# Reshaping a minibinder against a mycobacterial monooxygenase family protein

A phenylalanine on one of the target's strands meets two phenylalanines from the starting binder, at a site where helices, strands and loops come together. The target is an antibiotic biosynthesis monooxygenase family protein from Mycobacteriaceae, and the binder is a helical miniprotein of 81 residues.

Target sequence: MSDLTADHPVVFVNAIEIPSNQVDGFIAGWCDRADFMRHQPGFRDYRLLRAVMPDSGFQLINVARWDSQEAFGTATADPEFRAALQALNDNPDFHVTPNPGLYRVALQAQNASVDMSPTAADSGGPR

Starting binder: MDEKAKRLADESFDKYGKLFEEHKNSKDAKMYNFFFVMYLPKDKSRNYDELLAESPEKAEQFRKLFSKKMKEFEEKIKKAQ

A model of the two together, with the target as the first chain:
Amino acid sequence: MSDLTADHPVVFVNAIEIPSNQVDGFIAGWCDRADFMRHQPGFRDYRLLRAVMPDSGFQLINVARWDSQEAFGTATADPEFRAALQALNDNPDFHVTPNPGLYRVALQAQNASVDMSPTAADSGGPR
Amino acid sequence: MDEKAKRLADESFDKYGKLFEEHKNSKDAKMYNFFFVMYLPKDKSRNYDELLAESPEKAEQFRKLFSKKMKEFEEKIKKAQ
Repeated sequence: MSDLTADHPVVFVNAIEIPSNQVDGFIAGWCDRADFMRHQPGFRDYRLLRAVMPDSGFQLINVARWDSQEAFGTATADPEFRAALQALNDNPDFHVTPNPGLYRVALQAQNASVDMSPTAADSGGPR
Repeated sequence: MDEKAKRLADESFDKYGKLFEEHKNSKDAKMYNFFFVMYLPKDKSRNYDELLAESPEKAEQFRKLFSKKMKEFEEKIKKAQ
């Protein structure tokens, strides 16, 4: 049993409720709103997922990877980030309801054909 | 000020104010505080829609009060961090 939350990578997931007619505008502004976080220590990447099914309860899902819970906590406590979050929450163009959570990867795998080599220890490095 | 709008806003910030006080000395306080400020917009959306069904004026009064209380809550968090 591991208790390494301080050192473990974490995944922030926000399943976003937003009216369908606001999705295009929300995506268009996303890069500017995410710019602060992309430069923070311990930030790895994000993927903003868009629903394929039109009646999905969450039209967008943000999935962001961080080196650690501590890096995530530090970045999200920064006053610049908090001001940007407040500005988004006060923006009348968007009726966004967040559903956030913080996770660790419990399991992962890749397509079996990607690694057919006996030296797979070297290919198991950066993911 | 509409009494229901005030009560709904007060209830949200009393709840998260108590949670803030419970966790402020935790090593994970920054993480908890972020989630508190993320869940407040969820409460805002539900309460705004309920008040809007009664009148746009009540919903607007709530929105303004909520925004003011959110700024006050963020300042409280900032002073503790």

All structures and binding changes here are computed by a model, not measured. Each candidate adds mutations to the best binder so far, called the incumbent, and they carry forward only if the candidate replaces it.

## 1. Phe62→Leu

Phe62, in the binder's third helix, makes no steady contact with the target. With leucine there, the predicted grip is far looser than before. No reliable pose emerges. The ring may support the binder's own fold, a job that needs no target contact.

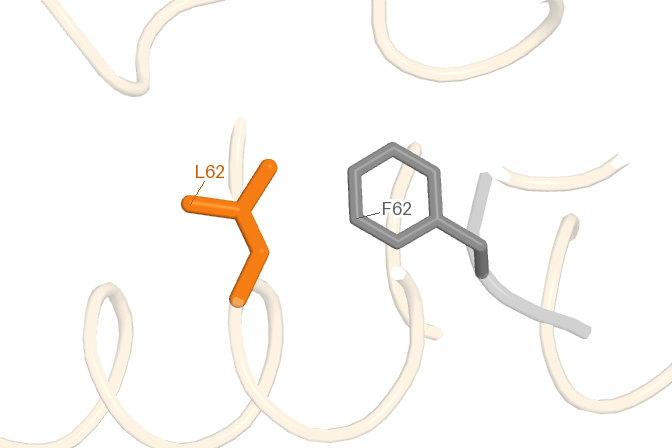
Phe62→Leu, with the old side chain gray and the new one orange; target residues, blue in other close-ups, are too distant to draw. Here and below, any dashes link polar atoms that lie close in one sampled model; the text counts only contacts that most of the models share.

## 2. Asn25→His

Asn25 sits in a binder loop and has no regular partner on the target. The computed effect of histidine on binding is favorable, and this candidate becomes the incumbent. His25 finds no steady partner either, so the contacts do not explain the gain.

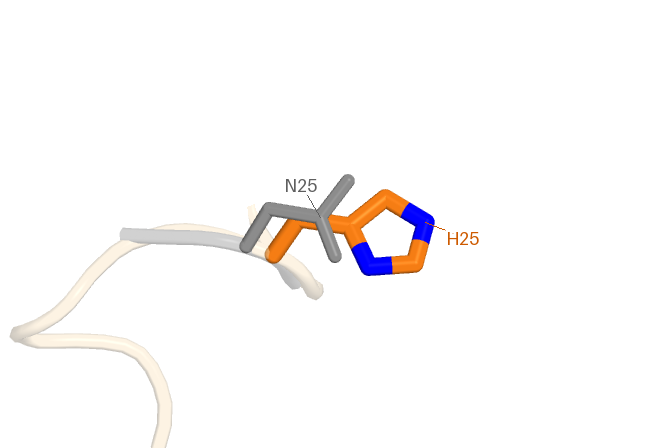
Asn25→His, with no target residue near enough to draw.

## 3. Lys44→Gln

Lys44, in the binder's second helix, hydrogen-bonds to the backbone of target Asn89. Relative to the incumbent, glutamine is predicted to make a far poorer binder. The pose changes, leaving Gln44 just grazing target Leu4. Lysine's reach and charge may help hold the original arrangement.

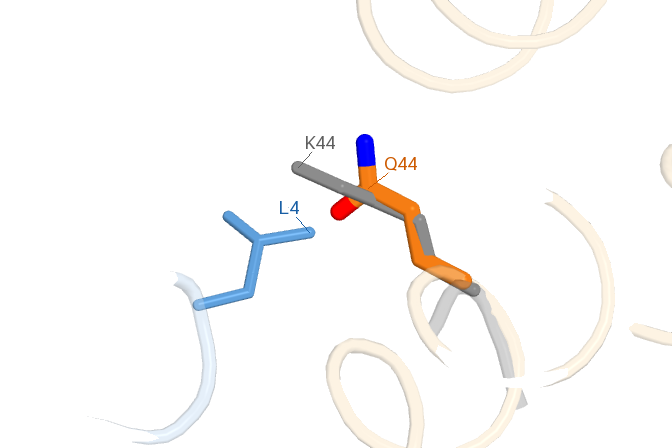
Lys44→Gln, with target Leu4.

## 4. Glu74→Met

Glu74, in the binder's third helix, rests against target Arg82 and forms a salt bridge with it. The methionine variant is expected to lose affinity. Met74 lies against target Gln86 instead, and binder Val37 also loses touch with Arg82. A neutral side chain probably cannot make up for the missing charge pair.

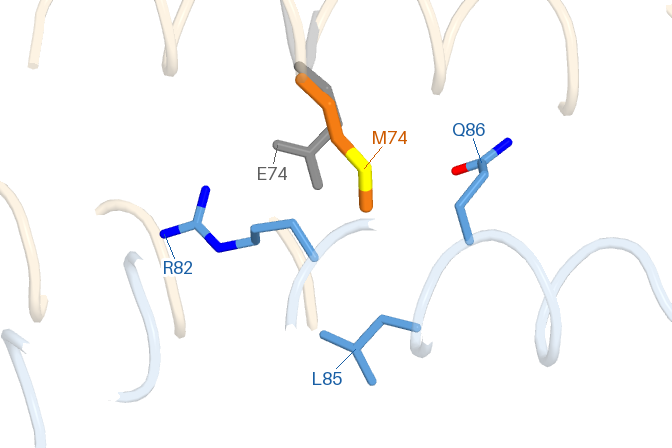
Glu74→Met, with target Arg82, Leu85 and Gln86.

## 5. Phe35→Ile + Glu74→Leu

Binder Phe35, in the second helix, nestles among target Phe12, Phe72, Pro100, Gly101 and Leu102, while Glu74 pairs with target Arg82. Against the incumbent, the modelled outcome is a large loss. The binder cannot be placed with confidence. Removing either the broad aromatic contact or the salt bridge could contribute.

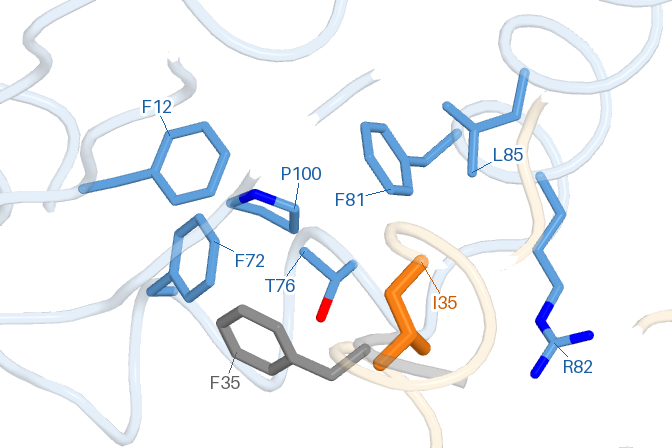
Phe35→Ile, with target Phe12, Phe72, Thr76, Phe81, Arg82, Leu85 and Pro100.

## 6. Lys30→Asn

Lys30, early in the binder's second helix, lies against target Gly73 and Ala77. The asparagine variant is predicted to bind less tightly than the incumbent. Asn30 keeps both contacts. Elsewhere, binder Phe34 reaches target Leu85, and binder Ser67 loses its hydrogen bond to target Asp90, so the cost may come from a shift in seating.

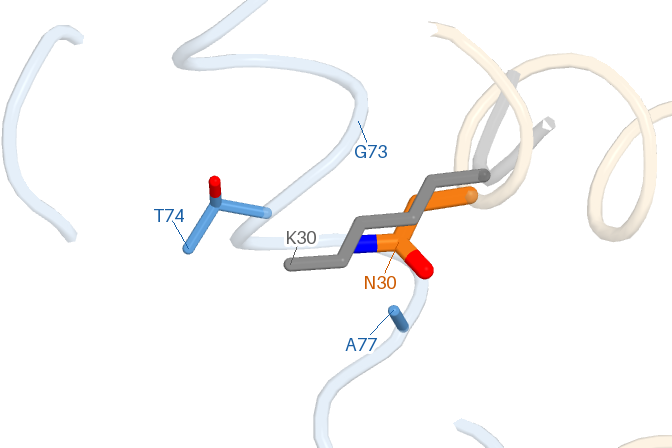
Lys30→Asn, with target Gly73, Thr74 and Ala77.

## 7. Phe34→His + Arg63→Gly

Binder Phe34, in the second helix, contacts target Phe12, Phe72, Thr76 and Phe81; Arg63, in the third, brushes target Asp90. This candidate's computed grip is far looser.

His34 hydrogen-bonds to target Arg82 but gives up Phe12, and the binder's hydrogen bonds to target Asn89 and Asp90 disappear. A polar ring probably suits this aromatic patch poorly, though glycine could also weaken the third helix.

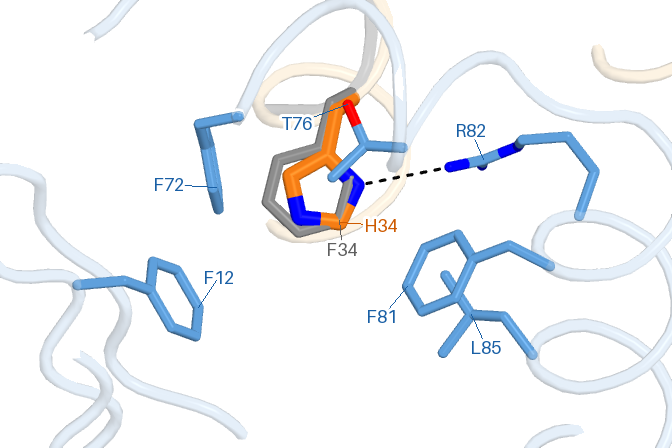
Phe34→His, with target Phe12, Phe72, Thr76, Phe81, Arg82 and Leu85.

## 8. Met38→Val

In the incumbent's second helix, Met38 spans target Leu85 and Pro100. Valine's predicted effect on binding is unfavorable. Val38 touches target Pro98 and Pro100 but no longer Leu85, suggesting that a short, branched side chain fits less well than flexible methionine.

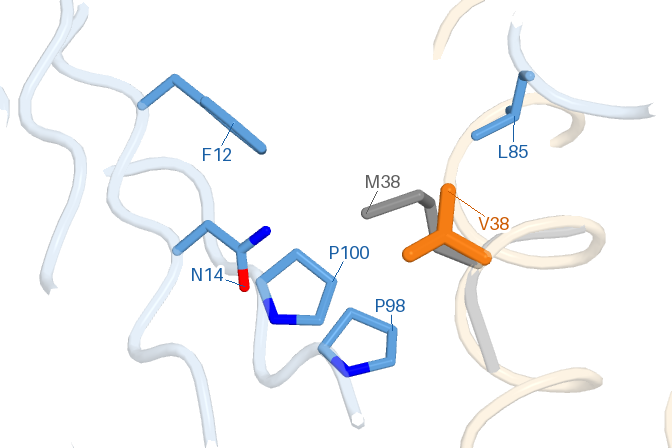
Met38→Val, with target Phe12, Asn14, Leu85, Pro98 and Pro100.

## 9. Phe34→Tyr + Tyr48→Phe

Binder Phe34 occupies the target's aromatic patch, while Tyr48, farther along the same helix, only skims target His95. Exchanging their residue types makes a far poorer binder in the model, with no dependable pose. Burying a hydroxyl among phenylalanines may be costly, but neither mutation is tested alone.

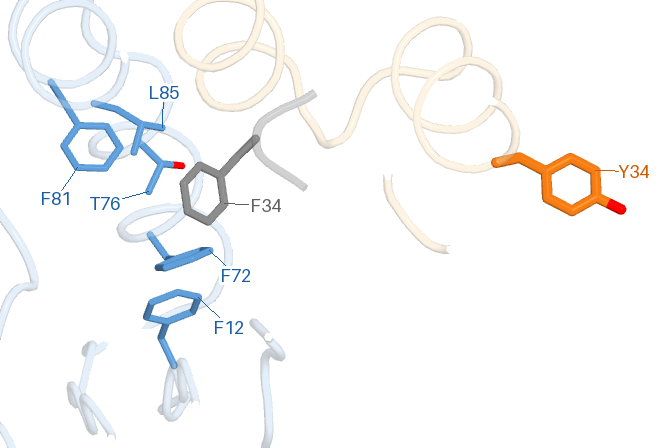
Phe34→Tyr, with target Phe12, Phe72, Thr76, Phe81 and Leu85.

## 10. Met38→Ile

Isoleucine now replaces the binder methionine that bridges target Leu85 and Pro100. This variant is expected to lose affinity. Like valine, Ile38 contacts target Pro98 and Pro100 while missing Leu85. Hydrophobic character alone appears insufficient here.

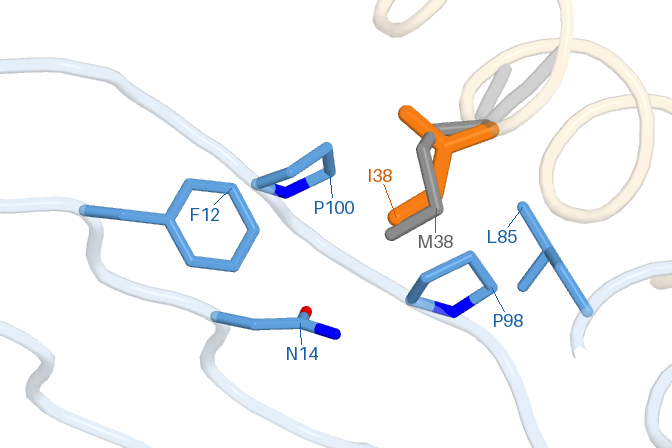
Met38→Ile, with target Phe12, Asn14, Leu85, Pro98 and Pro100.

## 11. Lys42→Ser

Lys42, in the binder's second helix, leans on target Thr97 and hydrogen-bonds to target Asn99. Compared with the incumbent, the computed outcome for serine is a large loss. No trustworthy pose is found, but serine is plausibly too short to reach this target strand.

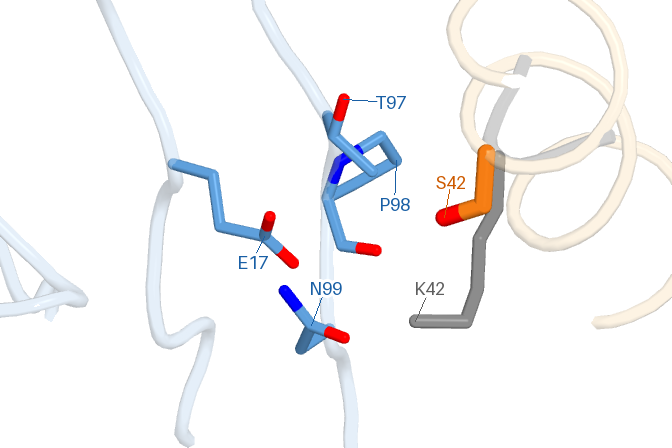
Lys42→Ser, with target Glu17, Thr97, Pro98 and Asn99.

## 12. Lys30→Asn + Met38→Leu

Binder Lys30 touches target Gly73 and Ala77, and Met38 touches target Leu85 and Pro100. The predicted complex is far less tight than the incumbent's.

Asn30 retains its partners, as does Leu38, which adds target Phe12. The contacts do not explain the drop. Since Lys30→Asn alone costs less, leucine probably adds to the penalty, perhaps because it is branched, like valine and isoleucine.

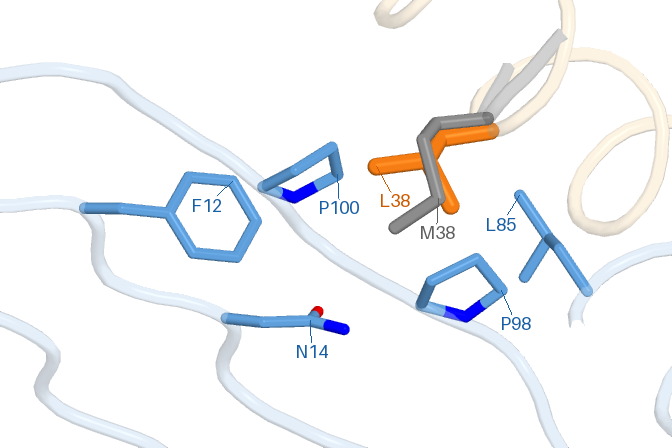
Met38→Leu, with target Phe12, Asn14, Leu85, Pro98 and Pro100.

## 13. Ser67→Lys + Glu74→Trp

On the binder's third helix, Ser67 hydrogen-bonds to target Asp90 and Glu74 pairs with target Arg82. The modelled grip of the double mutant is far looser.

Lys67 has no steady partner, and Trp74 rests on Arg82 without a salt bridge. That arginine gains a hydrogen bond from binder Gln81 but loses binder Val37. Giving up the two original polar links likely outweighs the additions.

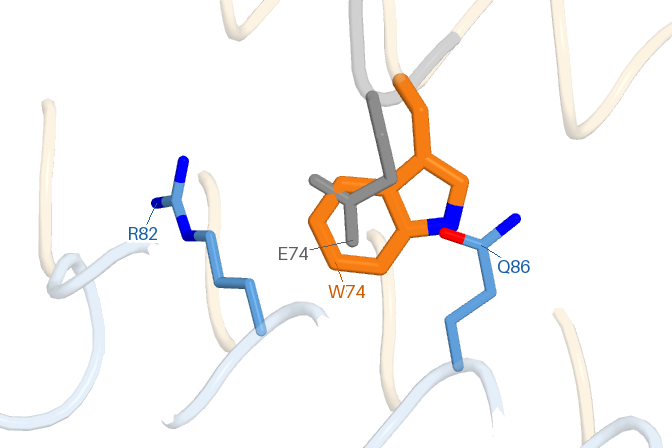
Glu74→Trp, with target Arg82 and Gln86.

## 14. Met70→Gln

Met70, in the binder's third helix, makes only glancing contact with target Gln86. Glutamine's computed effect is strongly unfavorable.

Gln70 holds no steady contact. Binder Lys42 gains a salt bridge to target Glu17, but hydrogen bonds to target Asn89 and Thr97 vanish. Such scattered changes suggest that methionine helps position the binder's helices.

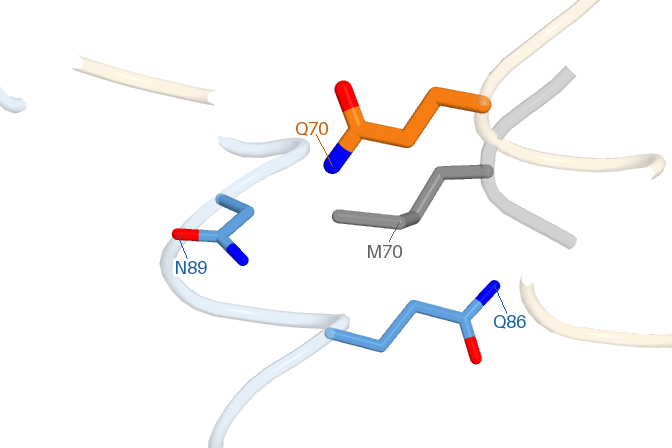
Met70→Gln, with target Gln86 and Asn89.

## 15. Met31→Gln + Met70→Leu

Binder Met31, in the second helix, sits against target Gln69 and Leu102, while Met70 grazes target Gln86. Together, the mutations are predicted to make a poorer binder than the incumbent.

Gln31 hydrogen-bonds to the backbone of target Gln69 and touches Gly73, but leaves Leu102. Binder Leu70 just brushes target Asn89. The lost hydrophobic contact may matter more than the new bond, though either mutation could be responsible.

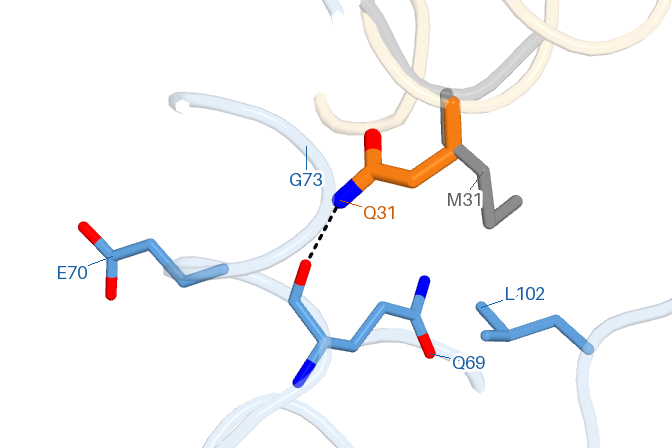
Met31→Gln, with target Gln69, Glu70, Gly73 and Leu102.

## 16. Val37→Gln + Tyr48→His

In the binder's second helix, Val37 rests on target Arg82 and Tyr48 skims target His95. This candidate is expected to lose affinity.

Gln37 hydrogen-bonds to the side chain and backbone of target Arg82 and contacts Leu85, while binder His48 has no steady partner. Bonds to target Asn89 and Asp90 are lost, so the local gains may come at the expense of fit elsewhere.

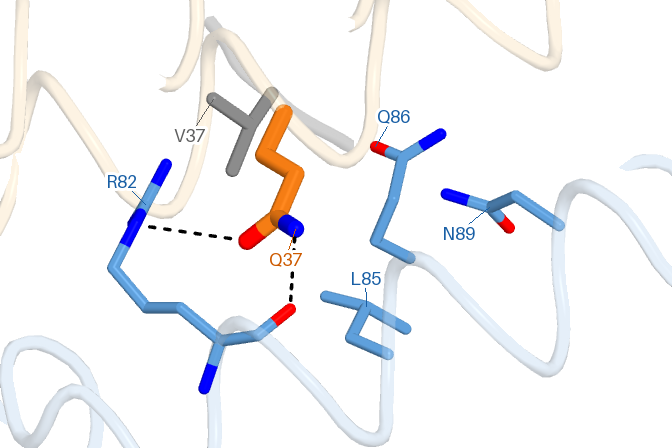
Val37→Gln, with target Arg82, Leu85, Gln86 and Asn89.

## 17. Pro41→Met + Glu60→Lys

Pro41, within the binder's second helix, contacts target Asn89 and Pro98; Glu60, in the third, has no steady target contact. The predicted outcome is a large gain, and this candidate becomes the incumbent.

Met41 keeps both partners and adds target Leu85, while binder Lys60 remains without one. Binder Met31, Phe34 and Lys42 gain target Phe72, Leu85 and Pro98, respectively, although Val37 leaves target Arg82 and Lys42 leaves target Thr97. Methionine plausibly fills more space and relieves the strain of a proline within a helix. The charge reversal at position 60 may also help, and the two effects cannot be separated.

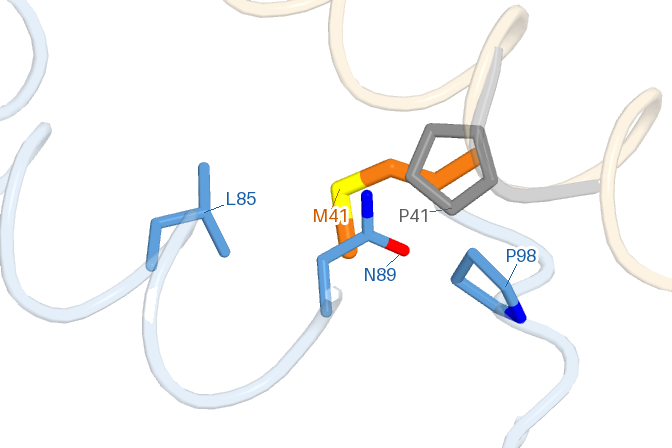
Pro41→Met, with target Leu85, Asn89 and Pro98.

## What this target wants

The best design carries Asn25→His + Pro41→Met + Glu60→Lys. It has a confidently modelled interface and is predicted to bind far better than the start.

Final binder: MDEKAKRLADESFDKYGKLFEEHKHSKDAKMYNFFFVMYLMKDKSRNYDELLAESPEKAKQFRKLFSKKMKEFEEKIKKAQ

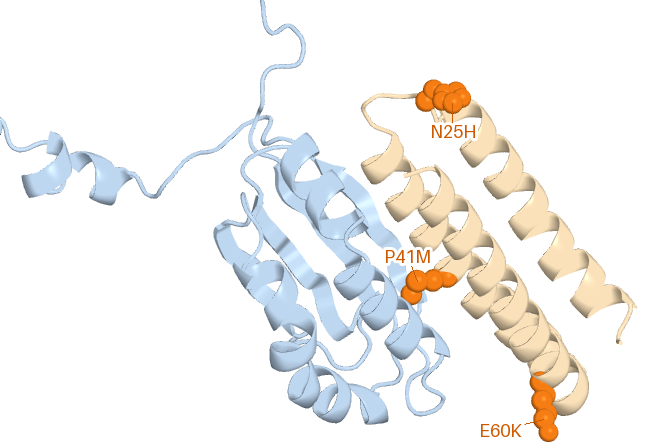
The final complex, with the target pale blue, the binder pale orange and the side chains that differ from the start as orange spheres.

The predictions favor a hydrophobic face on the binder's second helix. Phenylalanines at 34 and 35 cover the patch around target Phe12 and Phe72. Flexible methionines flank them, with Met31 reaching target Leu102, and Met38 and Met41 sharing target Leu85.

Around that face, they favor keeping polar links: binder Lys42 to target Asn99, Lys44 to Asn89, Ser67 to Asp90 and the acidic Glu74 to Arg82. The final model also pairs binder Asp28, Ser45, Arg46 and Asp49 with target Gln69, Thr97, Glu17 and His95, respectively, though no candidate mutates those positions.

The predictions disfavor branched side chains at binder position 38, shorter replacements for lysines 30, 42 and 44, and loss of the charge at 74. More polar rings at 34 also look risky, though they appear only alongside other mutations. Finally, the model favors retaining binder Phe62 and Met70, a reminder that a residue with little or no target contact is not necessarily free to change.